Side-chain swaps in a nanobody designed against an MmyB-like ligand binding domain

The target was the MmyB-like transcription regulator ligand binding domain-containing protein of Cellulomonas oligotrophica.

Target sequence: MSRRPVYAVDRYWDVLATNALAAYVFGIEPGHNCLVTFFTDEGTARRYPFRDVAGPMMVAQFRAHAARYADDARFREIVEDLLDRSAEFRTLWDRHVVGVTPHVDLVYDHPSLGRLSFAPTVLTPADGADLRLFVYIPKAGTPTEQALRRIV

Starting nanobody, numbered sequentially along the chain: QVQLQESGGGLVQPGGSLRLSCSASGSISRFNLMGWYRQALGKQRELVANITSDGDAIYIDSVKGRFTISRDNAKNMVYLQMNSLKPEDTAVYFCNAYRYRYGNSASSETYWGQGTQVTVSS

A model of the two together, with the target as the first chain:
Amino acid sequence: MSRRPVYAVDRYWDVLATNALAAYVFGIEPGHNCLVTFFTDEGTARRYPFRDVAGPMMVAQFRAHAARYADDARFREIVEDLLDRSAEFRTLWDRHVVGVTPHVDLVYDHPSLGRLSFAPTVLTPADGADLRLFVYIPKAGTPTEQALRRIV
Amino acid sequence: QVQLQESGGGLVQPGGSLRLSCSASGSISRFNLMGWYRQALGKQRELVANITSDGDAIYIDSVKGRFTISRDNAKNMVYLQMNSLKPEDTAVYFCNAYRYRYGNSASSETYWGQGTQVTVSS
């Protein structure tokens, strides 16, 4: 039986749902915002060794959604919060990167499990719901799947 | 093309249980994702639970621990076991099947059932 971290986010990157494995591996829970956590959690620098790729992609996706919903106060509130709290976000936001569809392997340095490598699959079910479901497939040729099997 | 048919809805008292079934007219093994969504009167349709082809399931927080999604590819069935039902669970429940095709011309297919009413009377 294969085990994969799976979670879903809305248009704001708010976590709507997660399985137990994603909650354990990534430390995410419903109600958390993935974008805010990425840029403001002090531990993420150690956990995302390739954040110079991941960060711009997250910002570009968020900017595209924010542009579609220009009158939505939640997008503005998230931007204002991040501009205040993260110089890294401010730099990326000011670059105005556009149109990037992410298909980039995730490397994640877990404090207990070691280095994990995933090939992410992004699924967009349900018409017009702005739902994105992430399925993180352990990368072949790495110890990732074995590491995940050790979780009790 | 596949047709999805839900069954098992009905009226139940708070604390009760229902089991929803979704029968597909063809093989469901090709769908990366199947799931249940619900729409309460006057509200937008929302995710309840999704299950991948490999059996990994996710649930929204309000149903976690009470609802269980399962998938039987051999019988072309998806189920939602709903326990400890609350008035807030009252909605039309829809089965969904989703396929994403990889490759140069990546594409997706989405299929919905007609819905089944679940009413939890207080």

All structures and effects on binding described here were computed, not measured.

As a result of N96Y, the first design lost much of its predicted affinity relative to the starting nanobody, which remained the baseline. N96, in the binder's CDR3, had only grazed target P125. The variant could not be placed reliably on the target, so the tyrosine's contacts were unknown, but its ring may have been too bulky for the site.

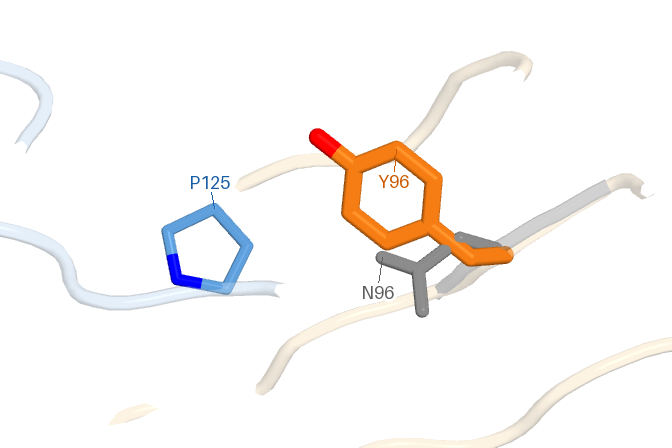
N96Y near target P125, overlaid on the baseline pose, with the old side chain in gray, the new one in orange and target residues in blue. Throughout, dashed lines are the polar contacts of just the one model drawn; the description keeps to bonds found in a majority of the models.

The binding prediction for L33K, Y98N and T110S together was a large loss. Binder L33 (CDR1) had rested against target L123, P125 and L133. In CDR3, Y98 had covered target L123, T124 and P125 and hydrogen-bonded to T124, while T110 had brushed target D127. No dependable complex emerged. Charged and polar groups plausibly suited this largely nonpolar patch poorly, although no swap was isolated.

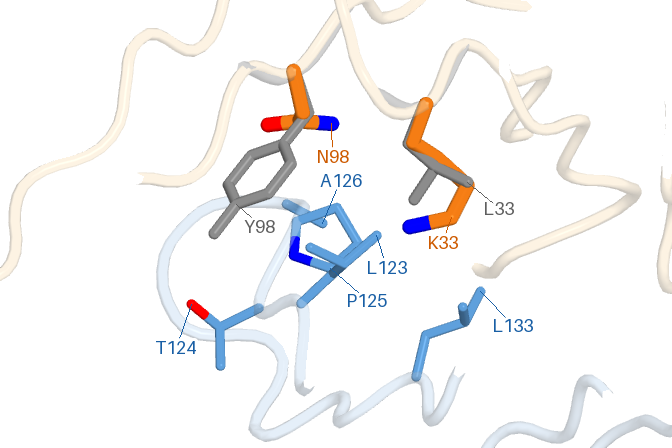
L33K and Y98N on the baseline pose, with target L123, T124, P125 and L133.

For T110K alone, the result was much poorer predicted binding. The binder's threonine had made only marginal contact with target D127. Lysine can pair with aspartate, but no credible pose was obtained to show such a pair, and the slight original contact did not explain the loss.

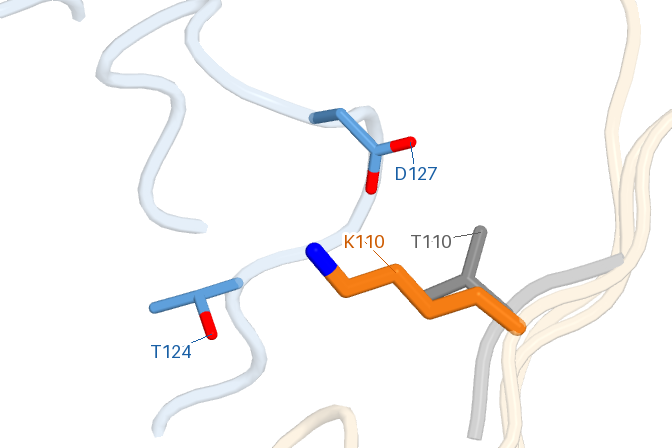
T110K superimposed on the baseline pose beside target T124 and D127.

The design carrying L33E, T52I and Y59E was a large predicted regression from the baseline. In the binder's CDR2, T52 had lightly touched target V6 and V135, and Y59 had skimmed target L16 and A17. The new arrangement was unresolved. A second kind of charge replacing L33, beside the target's leucines, was a likely liability, but the CDR2 swaps could also have contributed.

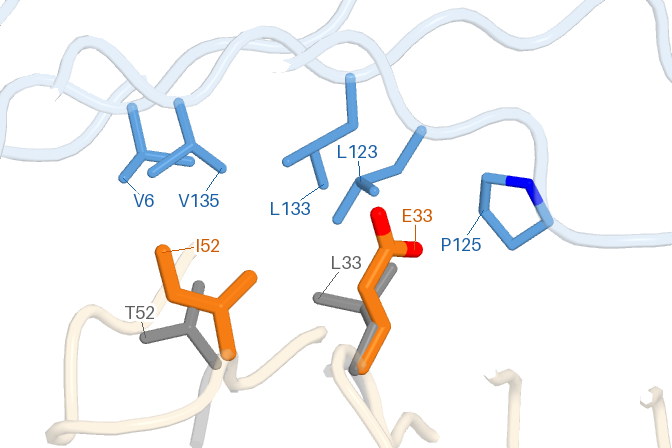
L33E and T52I on the baseline pose, with target V6, L123, P125, L133 and V135.

Relative to the baseline, I58N sharply lowered predicted affinity. Binder I58 (CDR2) had nestled among target V6, A17, T18, N19 and L133, bridging several strands. The asparagine variant found no convincing pose. Because this swap stood alone, it suggested that the site depended on the nonpolar, branched shape of isoleucine, which an amide could not supply.

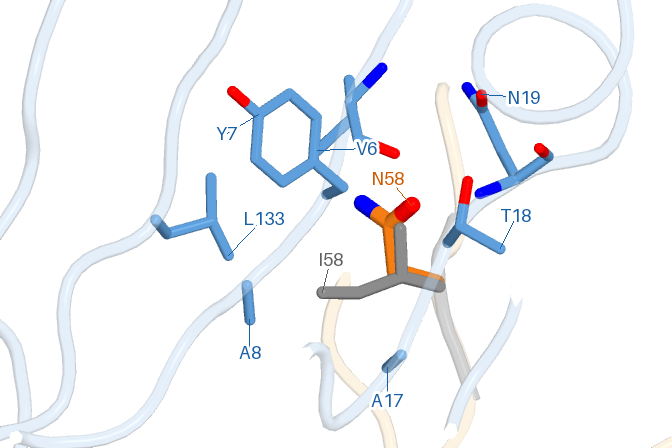
I58N overlaid on the baseline pose among target V6, A17, T18, N19 and L133.

As a result of Y102D, predicted affinity fell, though less steeply than in the preceding designs. Binder Y102 (CDR3) had leaned on target T121, and the variant's placement was uncertain. The cost could have come from introducing a negative charge rather than from removing the ring, and this design did not distinguish the two.

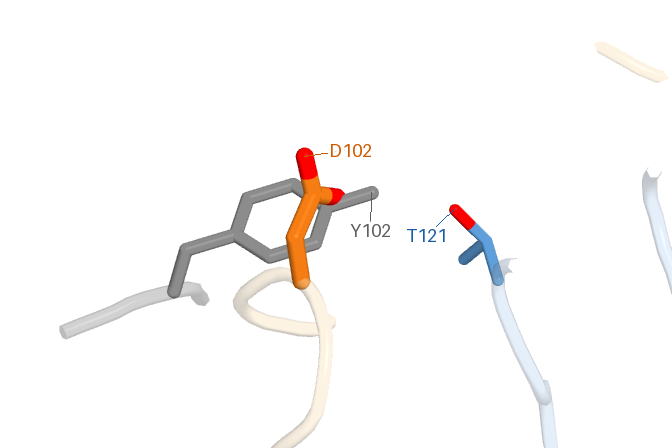
Y102D on the baseline pose next to target T121.

The computed verdict on D56Q, Y59I and Y102L was a large loss of binding. Binder D56 (CDR2) had lain in loose contact with target S2, R3, R4, V6 and N19, and Y59 and Y102 had met target L16, A17 and T121. No trustworthy pose resulted. Removing an acid near the target's arginines may have weakened electrostatic attraction, but the swaps could not be separated.

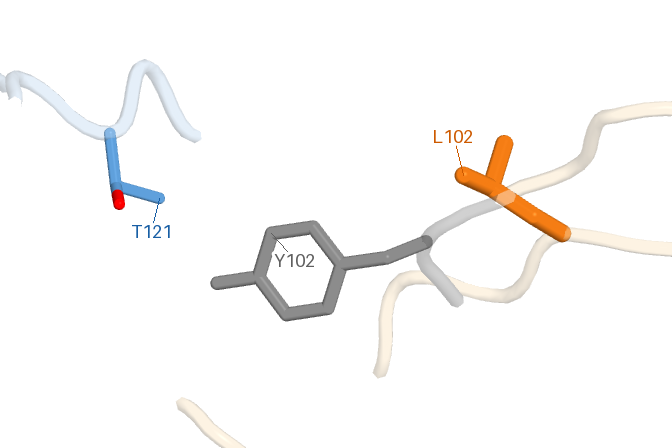
Y102L superimposed on the baseline pose beside target T121.

With N50R, I58V and Y102F, the outcome was much poorer predicted binding. Binder N50 (CDR2) had sat against target L133, which I58 also contacted. The variant did not dock convincingly. Arginine would have brought bulk and charge to that leucine, valine might have underfilled the I58 site, and phenylalanine kept the ring at 102 without its hydroxyl. The share of each was unknown.

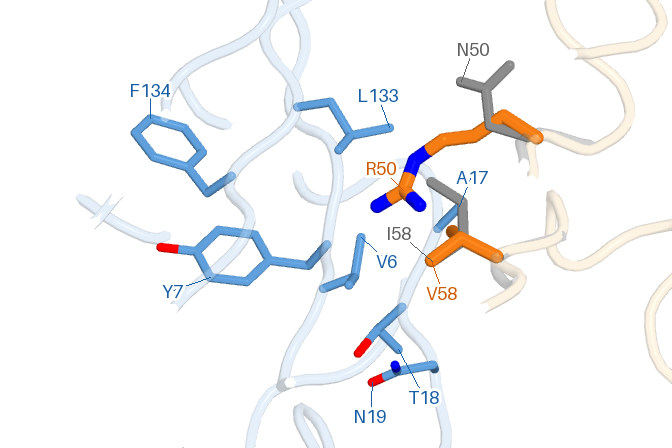
I58V and N50R on the baseline pose, with target V6, A17, T18, N19 and L133.

The design carrying R30S, Y98F and Y102G was a predicted improvement and became the baseline. Binder position 30 (CDR1) had no persistent target contact before or after. F98 still covered target L123, T124 and P125 but gave up the hydrogen bonds to T124, and G102 no longer reached target T121. Elsewhere, binder Y100 (CDR3) gained contact with target L123 and a hydrogen bond to the backbone of target V122, while framework L47 lost contact with target L131. The flexibility of glycine may have let CDR3 settle differently, although no single swap could be credited.

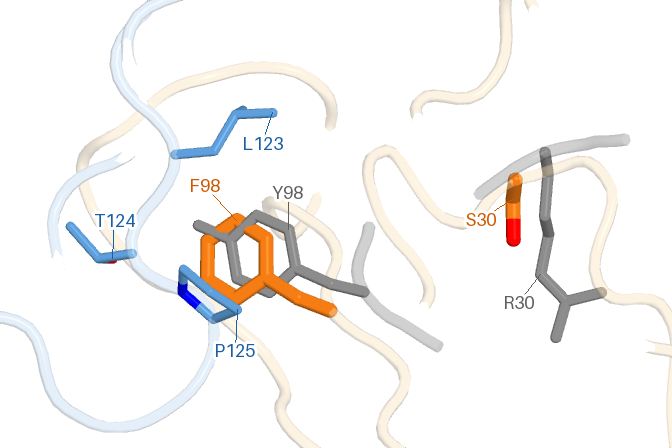
Y98F and R30S, shown with target L123, T124 and P125.

Against this new baseline, L33Y, N50L and F98Q greatly lowered predicted affinity. Binder L33, N50 and F98 had jointly covered the target surface around L123, P125 and L133, and the variant had no reliable pose. Tyrosine may have crowded that surface, or glutamine may have covered it less well than a ring. The effect of leucine at 50 could not be read separately.

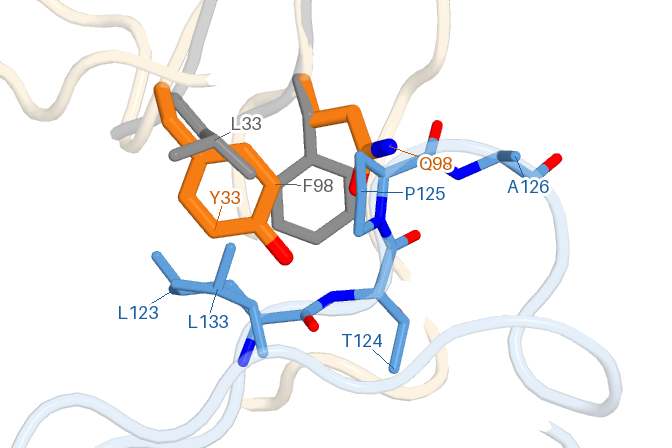
L33Y and F98Q overlaid on the baseline pose, with target L123, T124, P125 and L133.

As a result of D56S, F98E and A106G, predicted affinity dropped steeply. In the baseline, binder D56 rested on target V6, while A106 (CDR3) had no lasting target contact. The new contacts could not be established. Trading the F98 ring for a carboxylate over target L123 and P125 was a plausible cause, though the other swaps were not excluded.

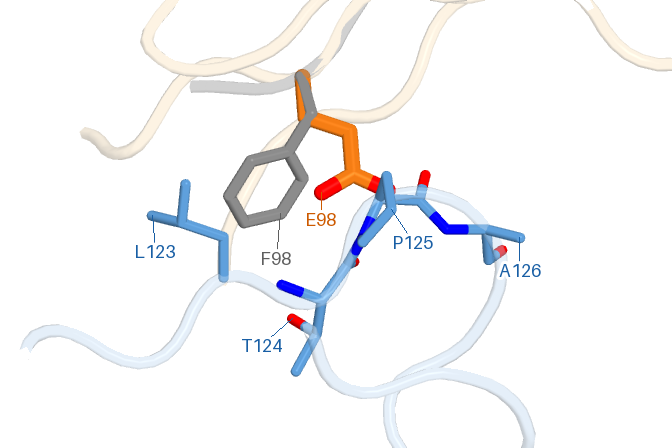
F98E on the baseline pose, with target L123, T124, P125 and A126.

The binding prediction for N50L, D56Q and I58F was a large loss. These CDR2 residues had met the target around V6 and L133, with I58 also reaching A17, T18 and N19. No dependable complex formed in the prediction. Phenylalanine kept position 58 nonpolar but may have been the wrong shape, and both companion swaps had already appeared in unfavorable combinations.

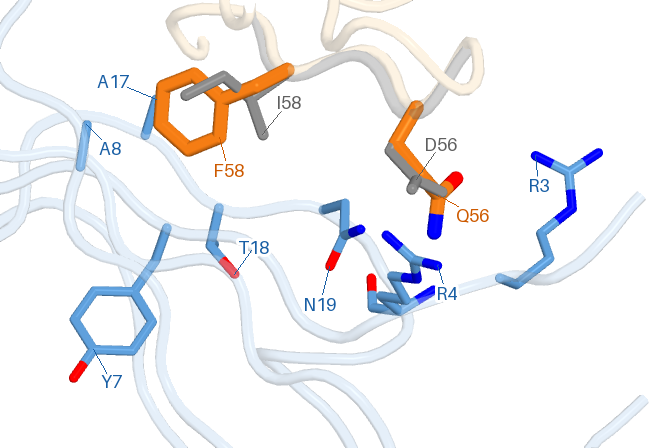
I58F and D56Q superimposed on the baseline pose, with target R3, R4, A17, T18 and N19.

For N32K, I58Q and N96Q, the result was far poorer predicted binding, without a credible pose. Binder N32 (CDR1) had lain against target L123, where a charge had no obvious partner, and N96 had been at the fringe of target P125. Glutamine at 58 echoed the amide that had been costly alone, although here it was not isolated.

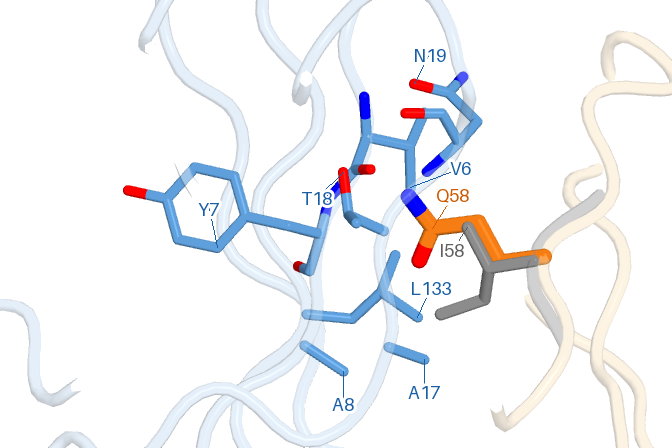
I58Q on the baseline pose among target V6, A17, T18, N19 and L133.

The design carrying L33F, D56Q and N96R was a large predicted regression, and its placement was unresolved. Binder L33 and N96 had both bordered target P125, so enlarging them together may have overcrowded that spot. The binder also lost the D56 acid that had rested on target V6. Any of the three could have been responsible.

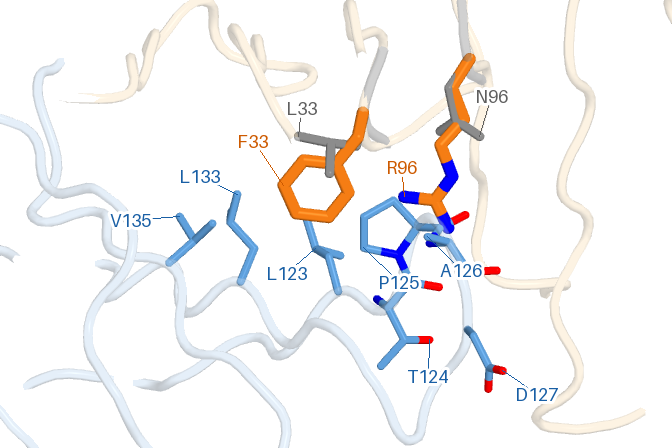
L33F and N96R overlaid on the baseline pose, with target L123, P125, D127 and L133.

Relative to the baseline, Y100F raised predicted affinity and was retained. Binder Y100 had contacted target L123 and hydrogen-bonded to the backbone of target V122. F100 lost that bond, kept L123 and gained target T121. This isolated swap suggested that seating a nonpolar ring along the strand was worth more than the hydrogen bond.

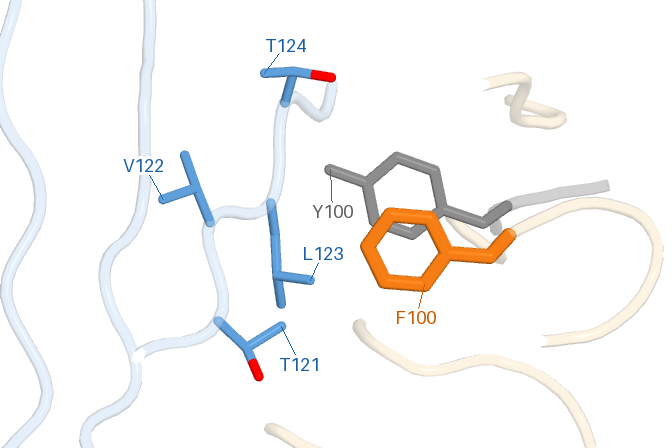
Y100F, shown with target T121, V122, L123 and T124.

The best design overall carried R30S, Y98F, Y100F and Y102G. It was predicted to bind far better than the starting nanobody, although confidence in its modelled interface was only moderate.

Final sequence: QVQLQESGGGLVQPGGSLRLSCSASGSISSFNLMGWYRQALGKQRELVANITSDGDAIYIDSVKGRFTISRDNAKNMVYLQMNSLKPEDTAVYFCNAFRFRGGNSASSETYWGQGTQVTVSS

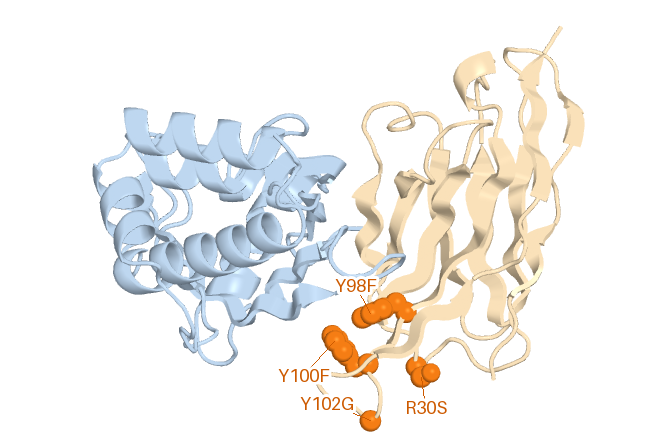
The final complex, with the target in pale blue, the binder in pale orange and side chains differing from the start as orange spheres.

Overall, the predictions favored nonpolar cover of the target surface formed by T121 to P125 and L133, supplied by leucine at binder position 33 and phenylalanines at 98 and 100, with asparagines at 32 and 50 alongside. They also favored isoleucine at 58, against target V6, A17 to N19 and L133, and accommodated glycine at 102. Around these, binder D54 formed a salt bridge with target R4, D56 met target V6, and K64 hydrogen-bonded to the backbone of target T18. Framework Y37 and W112 covered target A126, Y37 also reached target L131, and D61 met target P30. Apart from D56, these peripheral residues were never varied.

The predictions disfavored asparagine at 58, tyrosine at 96, lysine at 110 and aspartate at 102, each tested alone. On the weaker evidence of combined swaps, they also argued against charges or rings at 33, polar side chains at 98, other replacements for I58 or N96, and changes to N50 or D56.